# Sequence changes in an antibody Fv against an alphaproteobacterial thioesterase

Target thioesterase: MYPVVRMLKEMVKNRNADPLPLTGTHVSQHICWPWDIDIWMELNNGRTLTLLDLGRIPLAMRIGLIKVMRRERWSMTMAGVTVRYRRRIRTFERFEIHSRAICWDDKFIYLEQSSWKRDGECANHALYRAALTDRNGIVPPARIAEAMGVEATSPEIPEFAKAWIAAEALRPWPPMQD

Starting Fv, numbered sequentially along each chain: VH: QVQLVQSGAEVKKPGASVKVSCKASGYTFEDSANHWVRQAPGQGLEYMGWISNFDGITNYAQKFQGRVTMTRDTSISTVYMEVRRLRSDDTAVYYCATTEYGALVWGQGTLVTVSS VL: DIVMTQSPSSLSASVGDRVTITCRASQNVGDDLHWYQHEPGKAPKLLIYAADSLAGGVTSRFSGSGSGTDFTLTISTLQPEDFATYYCLQMFGWIGTFGGGTKVDIK

Co-folded model of the target and the binder:
Amino acid sequence: MYPVVRMLKEMVKNRNADPLPLTGTHVSQHICWPWDIDIWMELNNGRTLTLLDLGRIPLAMRIGLIKVMRRERWSMTMAGVTVRYRRRIRTFERFEIHSRAICWDDKFIYLEQSSWKRDGECANHALYRAALTDRNGIVPPARIAEAMGVEATSPEIPEFAKAWIAAEALRPWPPMQD
Amino acid sequence: QVQLVQSGAEVKKPGASVKVSCKASGYTFEDSANHWVRQAPGQGLEYMGWISNFDGITNYAQKFQGRVTMTRDTSISTVYMEVRRLRSDDTAVYYCATTEYGALVWGQGTLVTVSS
Amino acid sequence: DIVMTQSPSSLSASVGDRVTITCRASQNVGDDLHWYQHEPGKAPKLLIYAADSLAGGVTSRFSGSGSGTDFTLTISTLQPEDFATYYCLQMFGWIGTFGGGTKVDIK
């Protein structure tokens, strides 16, 4: 079940939060409830992706992106994700989600999120590919930056993101035609 | 640092009620749970239940279902545990706890004595 | 509720002894098993969390092992301050449960 109540509380909590720079990090506080645990006795992989939304939407609010999207009538589509799962998050364990935009290319915005346990260990890391769209298709990130009043030039793309972008360019569509 | 400060000792007669408070600090209260544990004289630790400080939902151990009520007040970061229809065997130290690393960390305890 | 069977219920030991305490869960609790030291008049003190992780400020003479249903707390070289009662706690379920406790007395 999508955590609508948890999401609404995150949005209310952050409506007056200090703004972040475009590549600033939003940190949010969470607890793993008994109903978040799967049959493998840990936070479910799909549930993890759902809970990452709790950090990503407030990030978009604090960098000023939500306001611009409403003004321009742009929608956000999550076009892809790669996730590394390294440590379990147990029932009643408190953890943080760190969320930030890192760079963009001519079509997509890239952002990363990570979950951090109270003992300092990182439990997971996700890299997201997102697009903003309107009735004409994908809105180039340069137009998004202009609408936000920020520099259109992307920060330097990290090597791990470059490698993922290159790998995605090789992955066929439609899939499984060999 | 997580801190839990509980209300002081209480002496009650059988049939009365007791409400123990626990003020929390050092963590984000509304995104946490509080747990309650007791120890009667000469006995082991006994888990009573927990409350979500997020939405106030409670879960009680079977033995305590029906006599125990847990509540919270998020505006002052405080949880409460009430035991109704007290019996002499409810005499115990009552501990408030929260979690670190998925394990309980404890308040100082509150002695509740039930005597006629 | 998940039943935790802790043994022994008590033991006598001398300073310098190696002490082993066990807990068995009535069902698989993964590694969501924690160990506490309890002295009369004080709040319980966390020793080991998540089966084998040493809590901050706890001496390395304490160690934990196990997963699933069988868990062990070991004190490698017993010291005078270690005479206390020890409890395991599972926090996997919707309701946590303690073992019955092990009182460690000086011989």

All structures and binding outcomes here were predicted in silico rather than measured.

## Heavy S32→A, light V29→T and light G30→L

Heavy S32 had grazed target I31, W33 and R94, while light V29 and G30 had brushed target M41. The mutant greatly underperformed the starting design in silico and was dropped. It could not be placed reliably on the target, and no single change could be blamed.

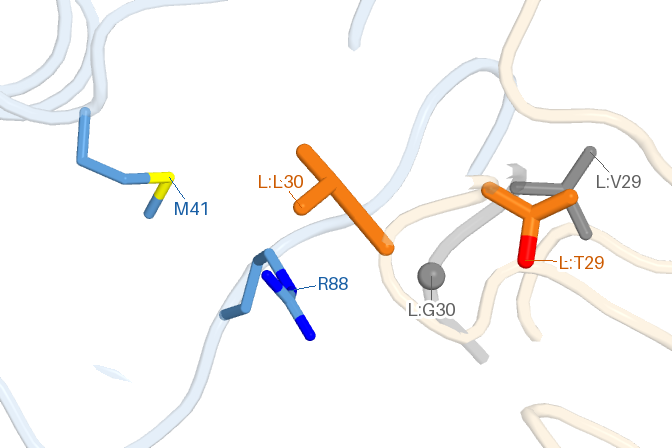
Light G30→L and V29→T near target M41 and R88, with old side chains gray, new ones orange and target residues blue. Throughout, dashed lines are the polar contacts of just the one model drawn; the discussion ignores those that don't recur across predictions.

## Light A50→D

Light A50 had made marginal contact with target R90. Aspartate was predicted to weaken binding severely, so alanine stayed. No dependable complex emerged, despite the nearby positive charge. A carboxylate may have been too crowded at an arginine already contacted by light D31 and D32.

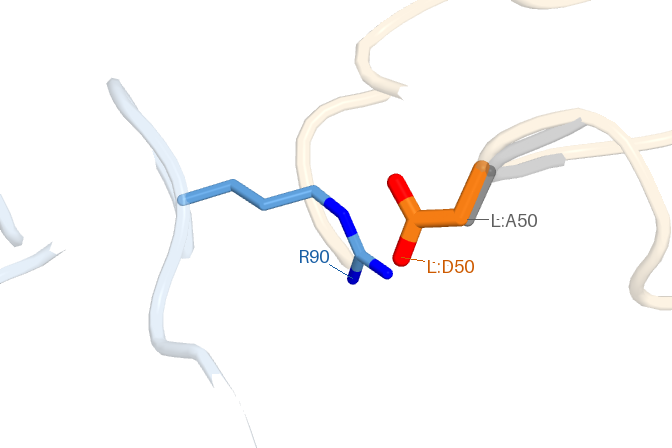
Light A50→D, overlaid on the earlier design's pose, beside target R90.

## Heavy S32→T, A33→P and F54→H

Next to the lightly engaged heavy S32, heavy A33 had rested against target W33 and F92. Heavy F54 had contacted target V5, R6, K9 and W33, with a backbone hydrogen bond to K9. The combination was expected to hurt binding greatly and was discarded. Its binding mode was uncertain, but proline may have distorted the loop, or histidine may have offered less hydrophobic packing.

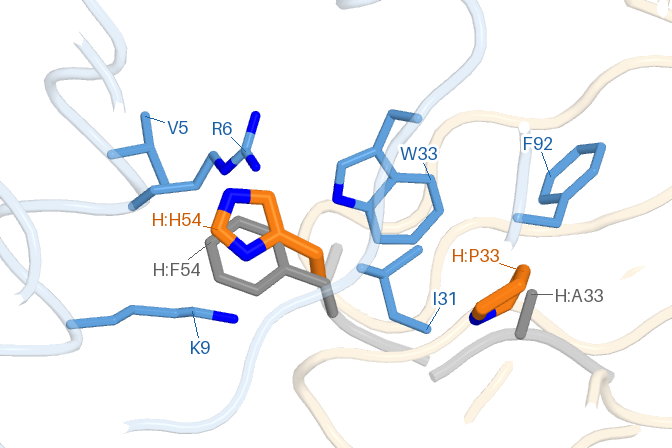
Heavy F54→H and A33→P with target V5, R6, K9, I31, W33 and F92.

## Heavy S32→G and light D31→T

Heavy S32 had only skimmed the target, whereas light D31 had formed salt bridges with target R88 and R90. This mutant underperformed badly in silico and was set aside. No reliable structure resulted. Threonine cannot supply those charge pairs, although a more flexible heavy loop could also have contributed.

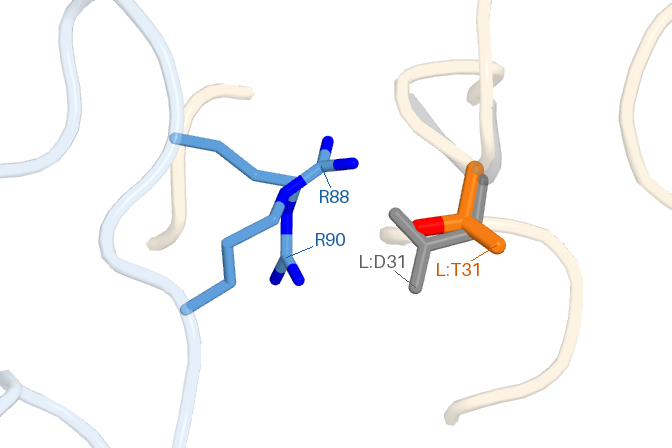
Light D31→T beside target R88 and R90.

## Light F92→S

Light F92, in CDR-L3, had lain against target M41 and made a backbone hydrogen bond to target T91. Serine was predicted to weaken binding and was not kept. Without a trustworthy complex, the cause remained unclear; a polar hydroxyl may have been a poor neighbour for methionine.

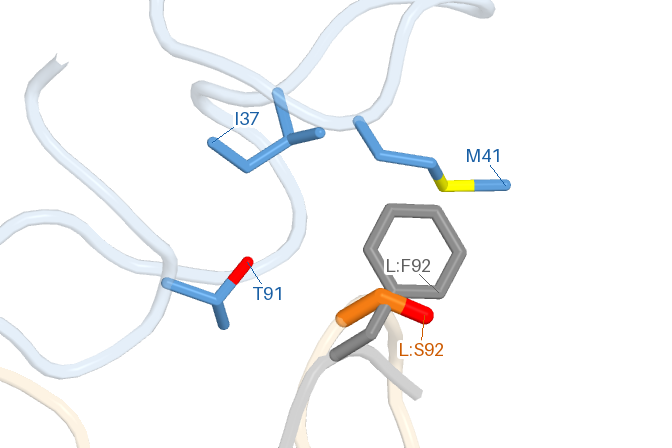
Light F92→S with target I37, M41 and T91.

## Heavy T28→V, heavy A33→I and light F92→R

Heavy T28 had contacted target Q29, heavy A33 target W33 and F92, and light F92 target M41. Together these changes were expected to hurt binding severely, and the starting design remained the current lead. The mutant's placement was unresolved. Isoleucine may have been too bulky against the aromatic pair, or arginine unwelcome near the target's own arginines.

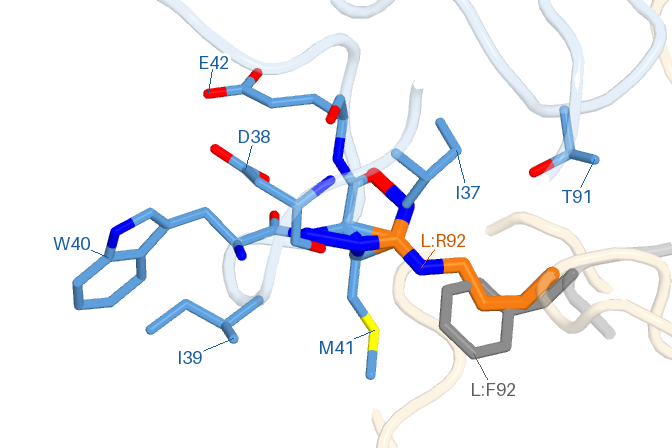
Light F92→R with target I39, W40, M41, T91 and nearby residues.

## Light D32→N

Light D32 had leaned against target R90 without forming a salt bridge. The mutant outperformed the starting design in silico and became the current lead. Asparagine kept the contact, and neighbouring light D31 gained packing against target R90. A neutral amide of similar size plausibly eased repulsion between adjacent acids, letting light D31 engage the arginine more closely.

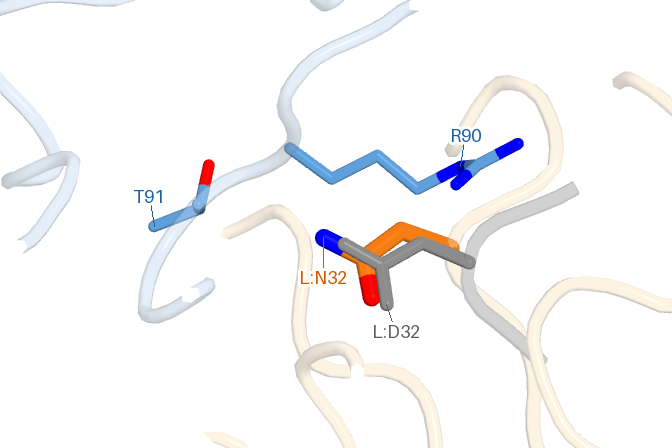
Light D32→N beside target R90 and T91.

## Heavy S32→D and light F92→G

In the current lead, heavy S32 had grazed target I31, W33 and R94, and light F92 had rested on target M41. The pair was predicted to strengthen binding, and both changes were carried forward.

Heavy D32 formed a salt bridge with target R94, which also gained a hydrogen bond from heavy T98. Light G92 only brushed target M41 and T91. Heavy T28 and D31 lost their packing against target Q29, as did light N28 against target M41. The new charge pair, unavailable to the earlier alanine, threonine and glycine, probably outweighed these losses, although neither change was tested alone.

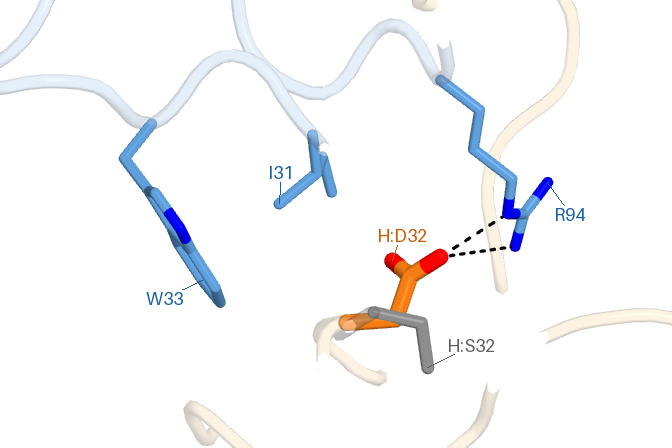
Heavy S32→D with target I31, W33 and R94.

## Light D31→W and Y49→N

Light D31 had paired with target R88 and R90, and framework residue light Y49 had just reached target D119. The mutant greatly underperformed the current lead in silico and was dropped. Tryptophan lay against target R88, but the salt bridges were gone, and asparagine made no consistent contact. Lost charge pairing was a likely cause, as with light D31→T, though the framework change may have mattered too.

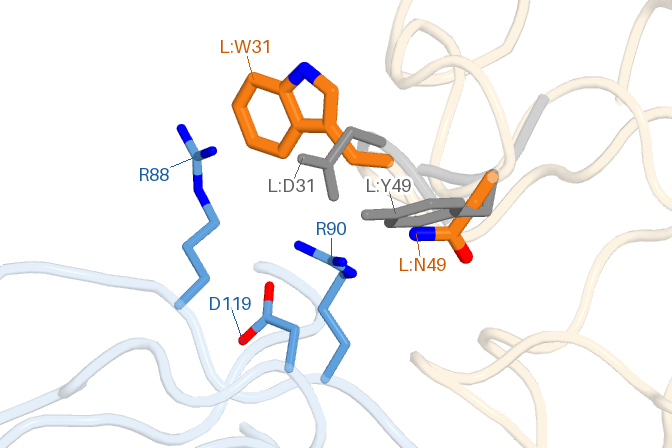
Light D31→W and Y49→N with target R88, R90 and D119.

## Light V29→I

Light V29 had made glancing contact with target M41. Predicted binding was essentially unchanged, so the current lead stood. Isoleucine touched the methionine just as faintly, suggesting that its extra carbon added little.

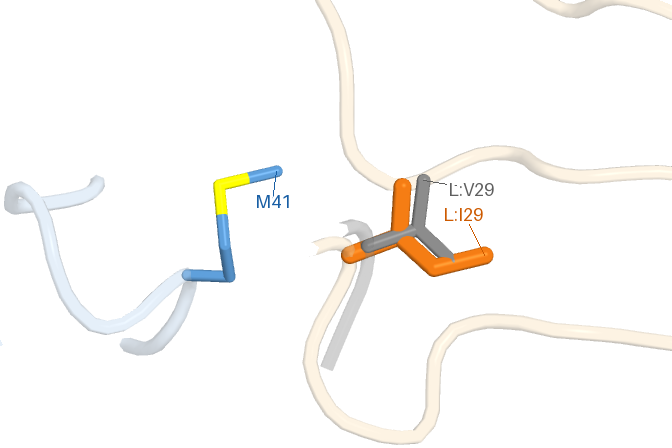
Light V29→I near target M41.

## Light G93→V

Light G93 had sat at the fringe of target M41. Valine was expected neither to help nor to hurt and was not adopted. It skimmed target M41, T91 and F92, apparently too lightly to matter.

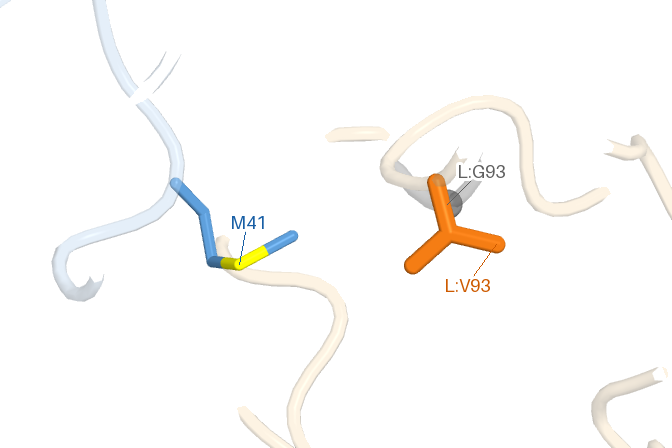
Light G93→V near target M41.

## Heavy H35→Y and light D31→V

Heavy H35 had pressed against target F92, and light D31 had bridged target R88 and R90. These changes were predicted to weaken binding sharply and were rejected. No credible complex was obtained. Valine again removed the acid facing the arginines, while tyrosine may have crowded target F92; the effects could not be separated.

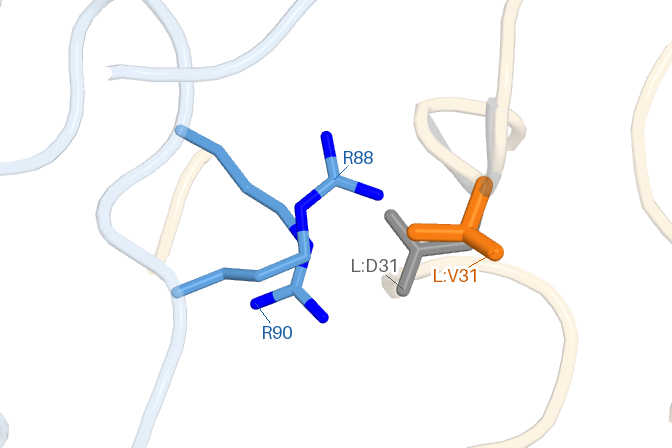
Light D31→V, overlaid on the earlier design's pose, beside target R88 and R90.

## Light G93→I

Light G93, still in faint contact with target M41, was changed to isoleucine. The mutant roughly matched the current lead in silico and was not retained. Isoleucine did pack against the methionine, suggesting that extra hydrophobic contact there was tolerated but of little value.

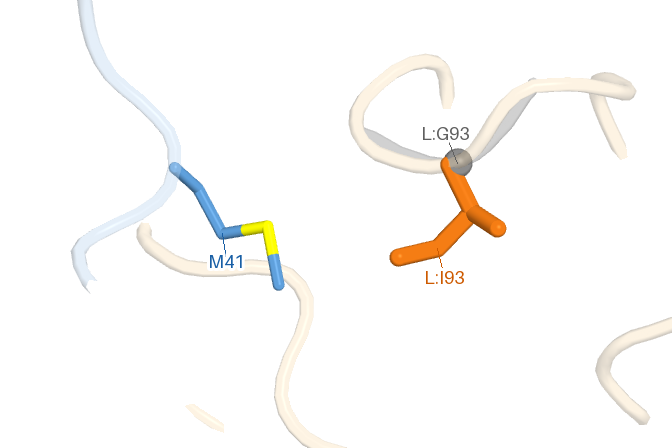
Light G93→I beside target M41.

## Heavy N34→F, heavy D55→E and light V29→I

Heavy N34 and D55 had lacked persistent target contacts, and light V29 had brushed target M41. The combination was expected to help binding, and all three changes were kept.

Heavy F34 still had no stable contact, heavy E55 grazed target V5 and R6, and light I29 remained peripheral. Elsewhere, heavy I57 gained packing against target W35, and light G92 a backbone hydrogen bond to target T91. Heavy Y27 lost its packing with target R94, heavy E30 its backbone hydrogen bond to target K9, and heavy D31 its salt bridge with target K13. Because light V29→I alone had been neutral, the heavy changes probably contributed, perhaps by shifting the loops. Their own contacts did not explain the gain.

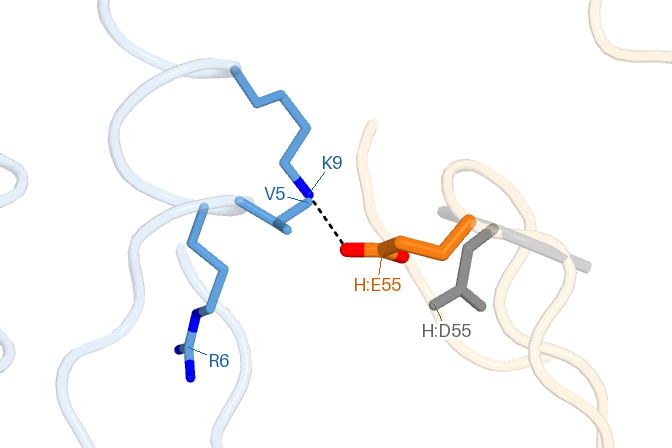
Heavy D55→E with target V5, R6 and K9.

## Combined changes: heavy S32→D, N34→F and D55→E; light V29→I, D32→N and F92→G

This last mutant was the best overall. It far outperformed the starting design in silico, with moderate confidence in its predicted interface.

Final Fv: VH: QVQLVQSGAEVKKPGASVKVSCKASGYTFEDDAFHWVRQAPGQGLEYMGWISNFEGITNYAQKFQGRVTMTRDTSISTVYMEVRRLRSDDTAVYYCATTEYGALVWGQGTLVTVSS VL: DIVMTQSPSSLSASVGDRVTITCRASQNIGDNLHWYQHEPGKAPKLLIYAADSLAGGVTSRFSGSGSGTDFTLTISTLQPEDFATYYCLQMGGWIGTFGGGTKVDIK

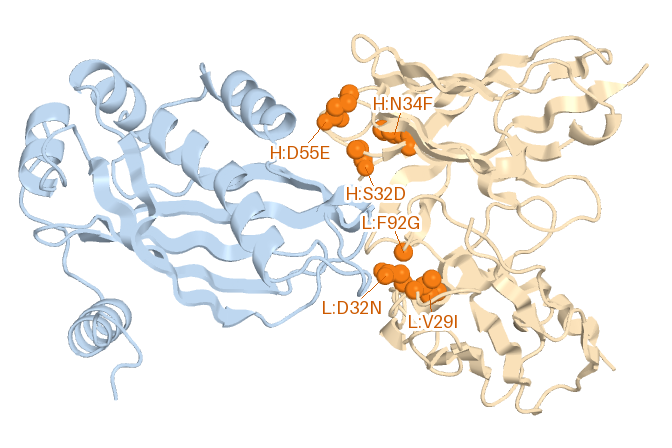
The final complex, with the target pale blue, the binder pale orange and side chains that differ from the start as orange spheres.

## What the predictions favored

The predictions favored acids placed to pair with target arginines: light D31 with target R88 and R90, heavy D32 with target R94, and heavy E100 with target R94 and R118. Beside target R90, they preferred neutral light N32 and small light A50 to further acids.

The target's W33, P34, W35 and F92 patch was covered by aromatic heavy W50 and light W94, hydrophobic heavy I57 and light M91, and compact heavy A33, H35, S52 and T99. Most of these were never varied, so their importance was inferred from contacts. Added bulk at light 29 or 93, near target M41, brought no predicted benefit alone.

The predictions argued against aspartate at light 50 and serine at light 92. On evidence from combined changes only, they also disfavored removing the acid at light 31, enlarging heavy A33 or H35, and replacing heavy F54 with histidine.